# Antibody Fv design against a DUF995 protein

A tryptophan on a loop, close to a second tryptophan and a glutamate on neighbouring strands, marked the site bound by this modelled Fv. The target was a DUF995 domain-containing protein from Alphaproteobacteria.

Target sequence: MLKYLSLVLLFVSTTVFAESKIETEKLTKAEINSVLIDHTYPLGGKELKKSKGAMYFSSDGTLELIWEGKRGTGKWKAESKSRFCYSQTLWSGKECITLLRNKTDGGFIHVFEGQTRVLKEGAIEKGNKI

Starting Fv: VH: QVQLLESGAELARPGASVKLSCKASGYTSTSNSRQWVRQRPGQGLEWIGAIYPQRDFLRYSQKFKGKATLTADTSSSTASMQLSSLASEDSAVYYCARDINDMGYWGQGTSVTVSS VL: DIQMTQSPSSLSASLGGKVTITCKANQDVHDFVAWYQHKPGKGPRLLIYYADKLHSGISSRFSGSGSGRDYSFSISNLEPEDAATYYCLQYFMMPFTFGGGTKLEIK

This is the structural model for those sequences.
């Protein structure tokens, strides 16, 4: 009787422990360029149709931005350690986003000033969707 | 260089409210986000919350929900924090910070003293 | 919430020496660790961000390292101005959380 209960508890504990981790991998500059060039990135949301805005990245280091219906333009650059940085016309200041590959679930982890979001596979959409 | 100028020291009675301000000046190419941190006497640093008005972003540490209210005026580059229903445990130095990604710029701190 | 356990709480060291301070998170913080210097009457000063990146204008005597849950910060060739309290911060996820601090005394 007691042996049967011990096995059940062990089983439940192992299952819960195994399911709690998200593993990530840093992107190189080349990988960031590959993810962003000719793609539209959601801002203020996890996907384009439920986000407050978006950015479209061009290979020449320019971007287009929409935020709450207002359009802007700017410049961007990939950096080391999984970052890219940009500035744009809607407000002042250089902003940097860290984009980590989500090895557990696919897609990416977006980190911006402690705003951490899971971007599912396909959330960064090919082409200019602005 | 970016400068964050915080408002002057506050002396308050229990149950009162105070409003602290944090104005950015100088360097113009920085983020408009503001974060608030406190240090109680003999204690370490505690994060209170953040506001980024251009992005319609506002977050509080659970501990400070209902205690702190963050606002910002982008035209004057000023962020404010109201502390309500003050108690002795709210006596601390309160810092604002402006982040170019990593809380790189900090004000000098505002002392709040709540005396019973 | 993410907890940052910083050690030691205090230490004393000689000019020209080297010290190392550690922080351990209770979960992976993905290199989103910063290190601050804090002196009385002043705001905290960012030294290191993203685990090992030196902030603009900061001396290369300061360095950071680590990954996952385990992070370290070092000051080499100690100078009198290095006497301060040092804090780690995780900024992977809100609420941001600081370590308990390390008071460094010189000599």
């Amino acid at each position: 009787m007691l042996k049967y209960l011990s096995l059940v508890l062990l089983f439940v504990s192992t299952t819960v422990f195994a399911e709690s981790k998200i593993e990530t991998e840093k992107l190189t500059k080349a990988e960031i360029n590959s993810v962003l060039i000719d793609h539209t990135y959601p801002l203020g949301g996890k996907e384009l149709k439920k986000s407050k805005g978006a950015m479209y990245f061009s290979s020449d280091g320019t971007l287009e931005l929409i935020w709450e219906g207002k359009r802007g333009t700017g410049k961007w650059k990939a950096e080391s350690k999984s970052r890219f940085c940009y500035s744009q016309t809607l407000w002042s200041g250089k902003e940097c986003i860290t984009l980590l590959r989500n090895k557990t679930d696919g897609g990416f982890i977006h980190v911006f000033e402690g705003q951490t979001r899971v971007l599912k596979e396909g959330a960064i959409e090919k082409g200019n969707k602005i | 260089q970016v400068q964050l100028l915080e408002s002057g020291a506050e002396l308050a009675r229990p149950g009162a409210s105070v409003k602290l301000s944090c104005k950015a000046s100088g360097y113009t190419s920085t983020s408009n986000s503001r974060q608030w941190v406190r240090q109680r006497p003999g204690q370490g640093l505690e994060w209170i919350g953040a506001i980024y008005p251009q992005r319609d972003f506002l977050r509080y540490s659970q501990k400070f929900k209902g205690k702190a209210t963050l606002t910002a005026d982008t035209s004057s580059s000023t962020a404010s924090m109201q502390l309500s229903s003050l108690a002795s445990e709210d006596s601390a130095v309160y810092y604002c910070a402006r982040d170019i990604n990593d809380m790189g710029y900090w004000g000098q701190g505002t002392s709040v003293t709540v005396s019973s | 919430d993410i907890q940052m356990t910083q050690s030691p709480s205090s230490l004393s060291a000689s000019l020209g020496g080297k010290v190392t301070i550690t922080c351990k998170a209770n979960q992976d913080v993905h290199d989103f660790v910063a290190w601050y210097q804090h002196k009385p009457g002043k705001g905290p000063r960012l030294l290191i961000y993203y685990a090992d990146k030196l902030h603009s204008g900061i001396s290369s005597r300061f360095s950071g390292s680590g990954s996952g849950r385990d992070y370290s910060f070092s000051i080499s060739n100690l100078e009198p101005e290095d006497a301060a309290t040092y804090y780690c911060l995780q900024y992977f996820m809100m609420p941001f959380t600081f370590g308990g601090g390390t008071k460094l005394e010189i000599k």

All structures and outcomes here were computed from models of the interface, and none was measured. Numbering runs sequentially along each chain. Binder residues carry VH or VL, and residues without a prefix belong to the target. Each round was compared with the parent sequence, the best design up to that point.

## Round 1: VH R55G and VL Y50K

Due to VH R55G and VL Y50K, the predicted interaction was severely undermined. In the parent sequence, VH R55 in CDR-H2 lay against W67, W91 and F112, hydrogen-bonded to Y86 and formed a salt bridge with E95. VL Y50 in CDR-L2 rested on K26 and K81. The variant could not be placed reliably. Glycine offers none of arginine's contacts, and a lysine among lysines probably added repulsion.

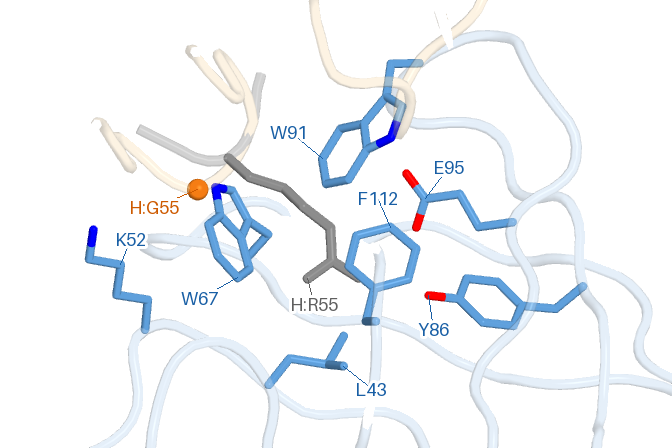
VH R55G overlaid on the parent pose near W67, W91 and E95, with the old side chain gray, the new one orange and target residues blue. Dashes in these pictures mark polar contacts in a single prediction; the discussion ignores those that don't recur across predictions.

## Round 2: VH R55Y/D56T and VL D52F

Introduced into the binder, VH R55Y/D56T and VL D52F gave a predicted affinity that was badly compromised. VH Y55 kept the aromatic packing but reached E95 with only a hydrogen bond. VH T56 replaced a like-charge approach to E68 with a hydrogen bond, while VL F52 in CDR-L2 merely leaned on K81, the aspartate's former salt-bridge partner. The lost charge pairs may have outweighed the relief near E68.

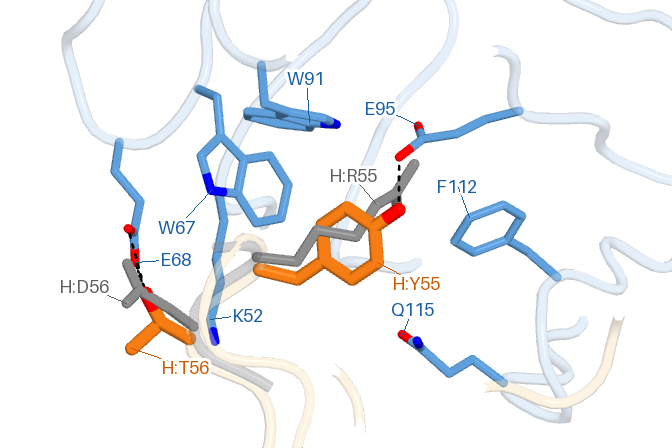
VH R55Y/D56T near W67, E68 and E95, with the old binder overlaid on the new pose.

## Round 3: VH R55S/F57L

The VH R55S/F57L variant's predicted affinity for the target decreased sharply. No dependable pose emerged. VH F57 had rested on Q115, which leucine might also manage, but serine is too short to span the aromatic cluster and cannot balance the charge of E95.

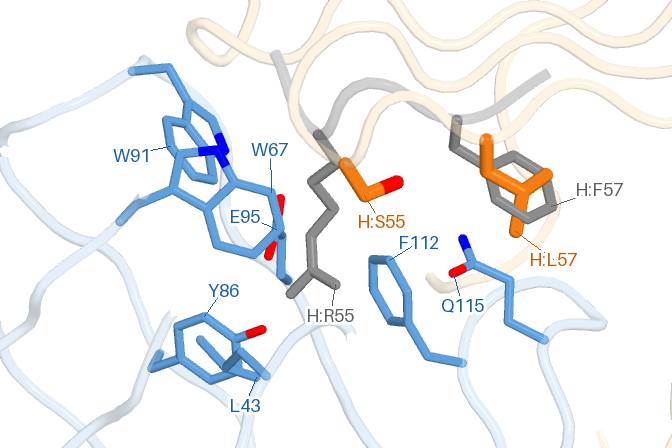
VH R55S/F57L overlaid on the parent pose near W91, E95 and Q115.

## Round 4: VH N32R/Y52E/D102S

Note on VH N32R/Y52E/D102S: predicted binding went far down. VH N32 in CDR-H1 and VH D102 in CDR-H3 had made no lasting contacts, whereas VH Y52 in CDR-H2 had hydrogen-bonded to E95 and lain against F112. The variant's placement was uncertain, but removing that ring and putting an acid beside E95 was a plausible cause.

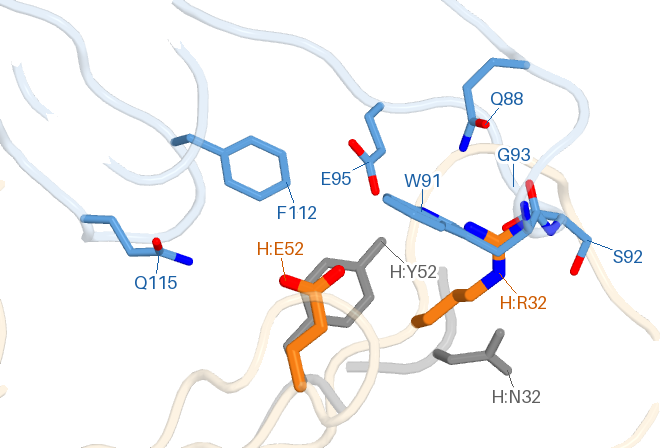
VH Y52E/N32R overlaid on the parent pose near W91, E95 and F112.

## Round 5: VH Y52I/R55L

Due to VH Y52I/R55L, the modelled interaction was greatly weakened. Both original residues had made polar contacts with E95, which aliphatic side chains cannot do. The model settled on no clear pose, suggesting that hydrophobic bulk alone did not satisfy this partly charged patch.

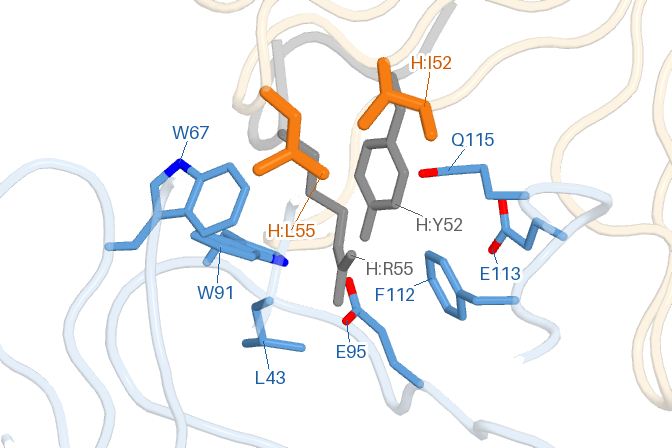
VH Y52I/R55L overlaid on the parent pose near W67, E95 and F112.

## Round 6: VH Y52A and VL F92L

Introduced into the binder, VH Y52A and VL F92L gave a lower predicted affinity. VH A52 lost the tyrosine's hold on E95 and F112. In CDR-L3, VL F92 had covered V111 and T116, with a backbone hydrogen bond to T116; leucine kept only V111 and picked up F17. The Fv shifted, and VH R55 gained a salt bridge with E113 but lost Y86. Either ring may have helped set the original orientation.

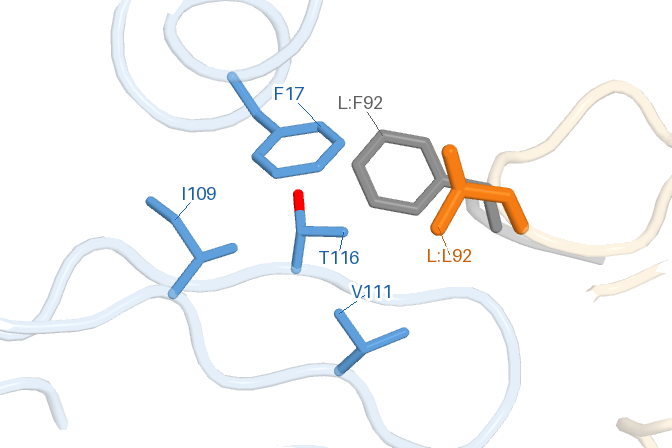
VL F92L with F17, V111 and T116.

## Round 7: VH T28N and VL F92W/F96Y

The predicted affinity of the variant carrying VH T28N and VL F92W/F96Y decreased steeply. VH N28 in CDR-H1, previously without a stable contact, hydrogen-bonded to the G93 backbone. VL W92 kept the phenylalanine's contacts and extended to L100 and I109. VL Y96 in CDR-L3 stayed on G114 and added a hydrogen bond to its backbone. These apparent gains did not explain the result.

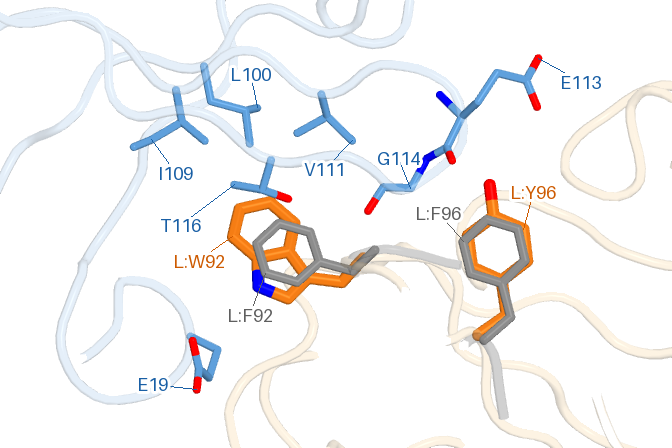
VL F92W/F96Y with L100, I109, V111 and G114.

## Round 8: VH R55A and VL D31K/Y50M

Note on VH R55A and VL D31K/Y50M: computed binding dropped heavily. No trustworthy pose was found. VL D31 in CDR-L1 had paired with K26, so lysine presumably turned attraction into repulsion. The variant also gave up the VL Y50 ring beside K26 and K81, and the whole VH R55 network.

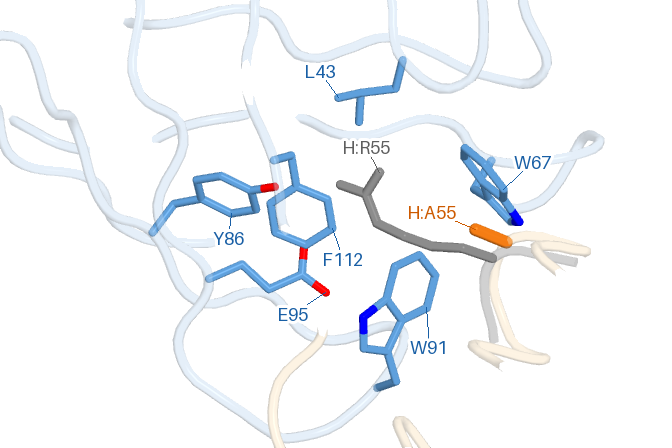
VH R55A overlaid on the parent pose near W67, Y86, W91 and E95.

## Round 9: VH Q54R and VL H30A

Due to VH Q54R and VL H30A, the predicted interaction was reinforced. VH R54 in CDR-H2 stayed against W91, as glutamine had, and added a salt bridge with E95, though the backbone hydrogen bond to W67 went. VH Y52 moved from E95 and F112 to the E113 backbone. In CDR-L1, VL A30 only grazed T24, where histidine had rested, and L100. The extra positive charge near E95 was a likely contributor. This variant became the parent sequence.

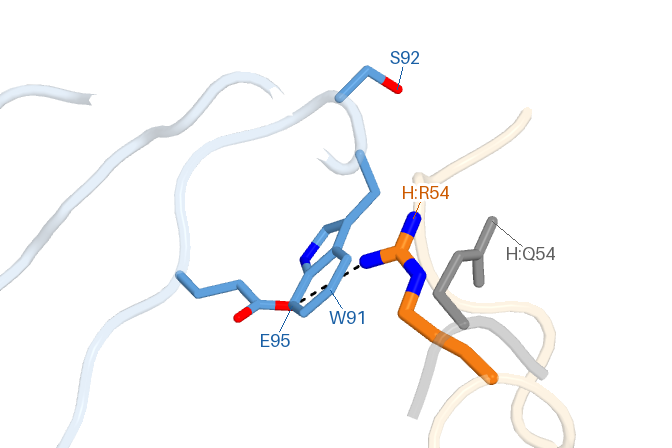
VH Q54R with W91, S92 and E95.

## Round 10: VH R54G and VL Q27L/F32W

Introduced into the binder, VH R54G and VL Q27L/F32W gave a severely compromised predicted affinity. The pose was unresolved. Glycine removed the side chain that had engaged W91 and E95. In CDR-L1, VL Q27 had touched K21 and VL F32 had sat on T98 and V111, where tryptophan may have been too large.

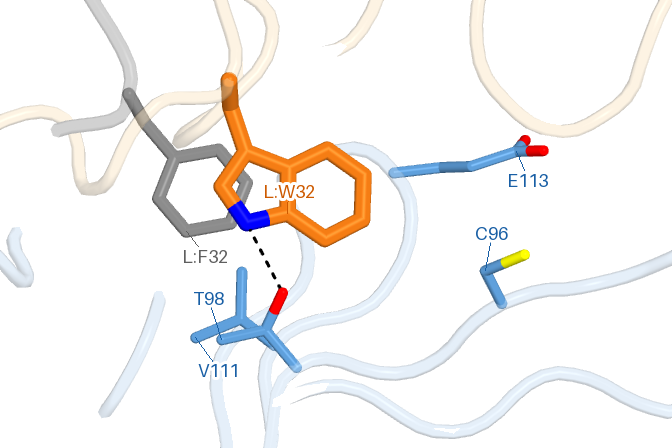
VL F32W with C96, T98 and V111.

## Round 11: VL Q27W/D28Y/F92S

The VL Q27W/D28Y/F92S variant's modelled affinity fell a long way. VL W27 left K21 for F17, S20 and I22. VL Y28 lay on I22, I109 and T116, shedding the aspartate's hydrogen bonding to T24 and its like-charge approach to E23. VL S92 made backbone hydrogen bonds to Q115 and T116 but no longer covered I109 or V111. The Fv moved and VH R55 left W67, so the new CDR-L1 packing may have come at the expense of better contacts.

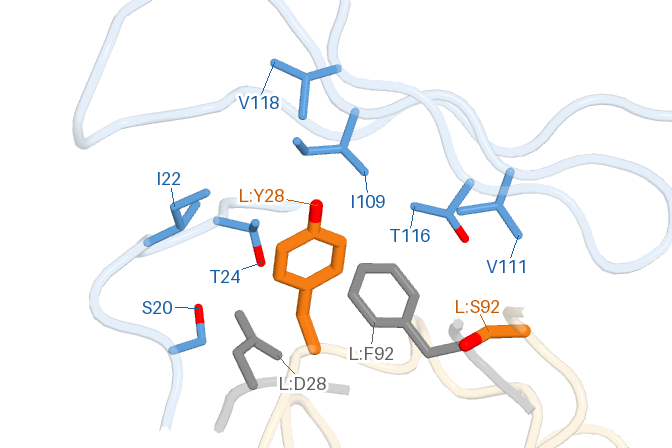
VL D28Y/F92S with I22, T24, V111 and T116.

## Round 12: VH S31N and VL D28N/F32W

Note on VH S31N and VL D28N/F32W: predicted binding went down markedly. The model gave no reliable placement. VH S31 in CDR-H1 had no persistent contact, and VL N28 could in principle have kept the hydrogen bonding to T24 without repelling E23. Suspicion therefore fell on VL W32, although its effect was not isolated.

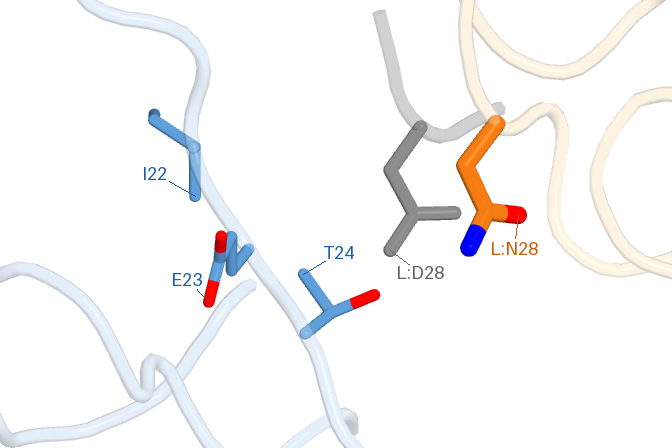
VL D28N with I22, E23 and T24.

## Round 13: VL A30L/F32W

Due to VL A30L/F32W, the computed interaction was strongly undermined. VL L30 leaned on K26 instead of skimming T24 and L100. VL W32 lost the phenylalanine's packing on T98 and V111, only brushing R83, C96 and T98. The Fv shifted, and new salt bridges from VL D28 to K26 and VL D31 to K81 did not compensate. Added bulk probably kept CDR-L1 from seating against the strands.

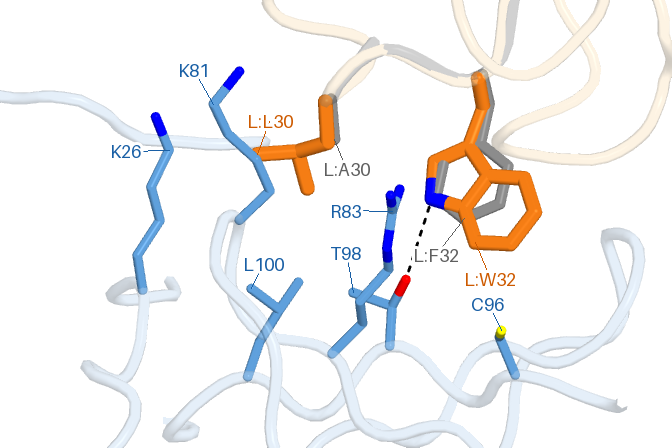
VL A30L/F32W near K26, T98 and L100, with the old binder overlaid on the new pose.

## Round 14: VH D99S/I100V

Introduced into the binder, VH D99S/I100V gave an improved predicted affinity. Both positions lie in CDR-H3. VH D99 had no stable contact in the parent sequence but had sat close to E113 in the starting design. Serine touched E113 lightly, and VH V100 packed against it as isoleucine had. VH N101 gained a hydrogen bond to E113, and VL M94 a backbone one to G114. Removing an acid may have eased the approach to this loop. The variant became the parent sequence.

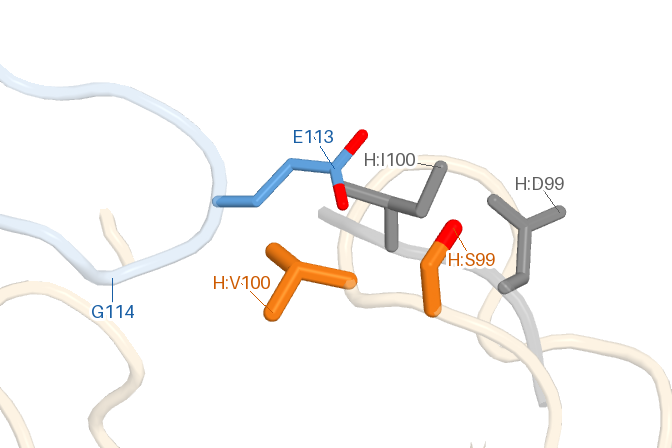
VH D99S/I100V with E113 and G114.

## Round 15: VH F57I and VL F32N/M93K

With VH F57I and VL F32N/M93K, the variant's predicted affinity for the target increased. VH I57 kept Q115 and also reached F112. VL N32 exchanged packing on T98 and V111 for a hydrogen bond to T98, while VL K93 in CDR-L3 left T116 and just skimmed G114. The pose changed, bringing VH T30 onto W91 and into hydrogen bonding with S92. Smaller side chains at VH 57 and VL 32 may have allowed this reseating. All three substitutions were carried forward.

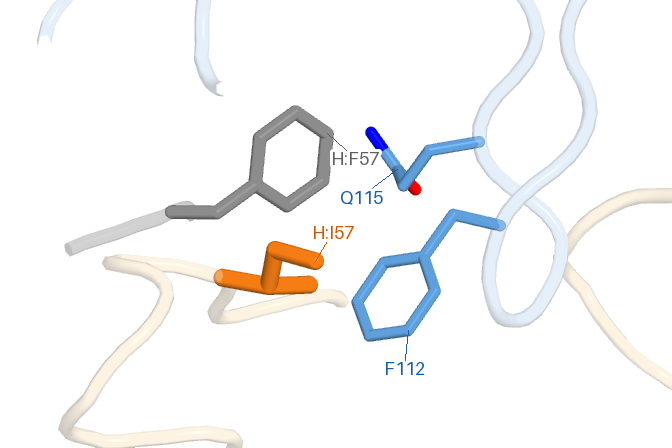
VH F57I with F112 and Q115.

## Round 16: VL Y50G/K93L

Note on VL Y50G/K93L: modelled binding declined drastically. VL Y50 had by now been lying against K81 and R83, hydrogen-bonding to T98 and the K81 backbone. Glycine offered only a backbone hydrogen bond to R83, and VL L93 turned from G114 to F17. The Fv shifted and VH T30 lost W91, suggesting that the tyrosine had helped brace the whole pose.

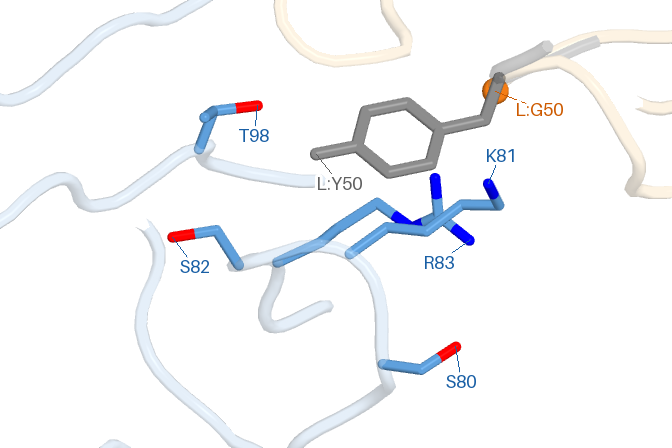
VL Y50G with K81, R83 and T98.

## Round 17: VH S99R/D102Q

With VH S99R/D102Q, the predicted interaction was essentially undisturbed. VH R99 replaced serine's hydrogen bond to E113 with a salt bridge and also bonded to the K94 backbone. VH Q102 lost the aspartate's bond to that backbone and most of its contact with G93. Gain and loss may have cancelled, and the parent sequence was retained.

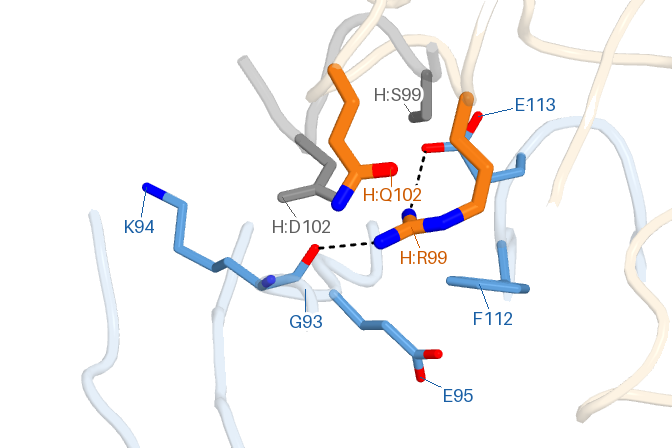
VH S99R/D102Q with G93, K94 and E113.

## Final design

The round 15 variant was the best overall, with a confidently modelled interface and far better predicted binding than the start. It carried VH Q54R/F57I/D99S/I100V and VL H30A/F32N/M93K.

Final Fv: VH: QVQLLESGAELARPGASVKLSCKASGYTSTSNSRQWVRQRPGQGLEWIGAIYPRRDILRYSQKFKGKATLTADTSSSTASMQLSSLASEDSAVYYCARSVNDMGYWGQGTSVTVSS VL: DIQMTQSPSSLSASLGGKVTITCKANQDVADNVAWYQHKPGKGPRLLIYYADKLHSGISSRFSGSGSGRDYSFSISNLEPEDAATYYCLQYFKMPFTFGGGTKLEIK

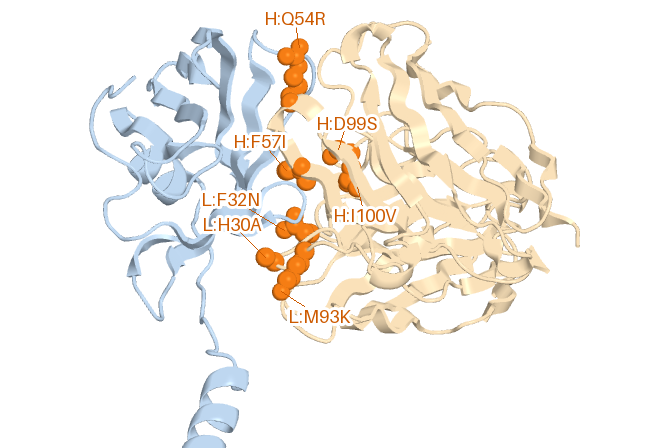
The final complex, with the target pale blue, the binder pale orange and side chains that differ from the start as orange spheres.

## What the target wants

The predictions favored arginine at VH 55, long enough to lie across W67, W91 and F112 while reaching Y86 and E95. Arginine also suited VH 54, although in the final pose it rested on W91 without its earlier salt bridge. Around E113, they favored hydrogen-bonding side chains at VH Y52, VH S99 and VH N101, with VH I57 covering nearby F112.

On the VL side, they favored aspartates at VL 31 and VL 52 facing the lysines K26 and K81, tyrosine at VL 50 against K81 and R83, and phenylalanine at VL 92 on V111. Compact residues suited VL 30 and VL 32, the latter hydrogen-bonding to T98.

Every variant that replaced VH R55, VH Y52, VL Y50 or VL F92, or put tryptophan at VL 32, had weaker predicted binding. Such changes are best avoided, as are like charges facing E95 or K26. Because substitutions were always made in groups, these preferences remain inferences about individual positions.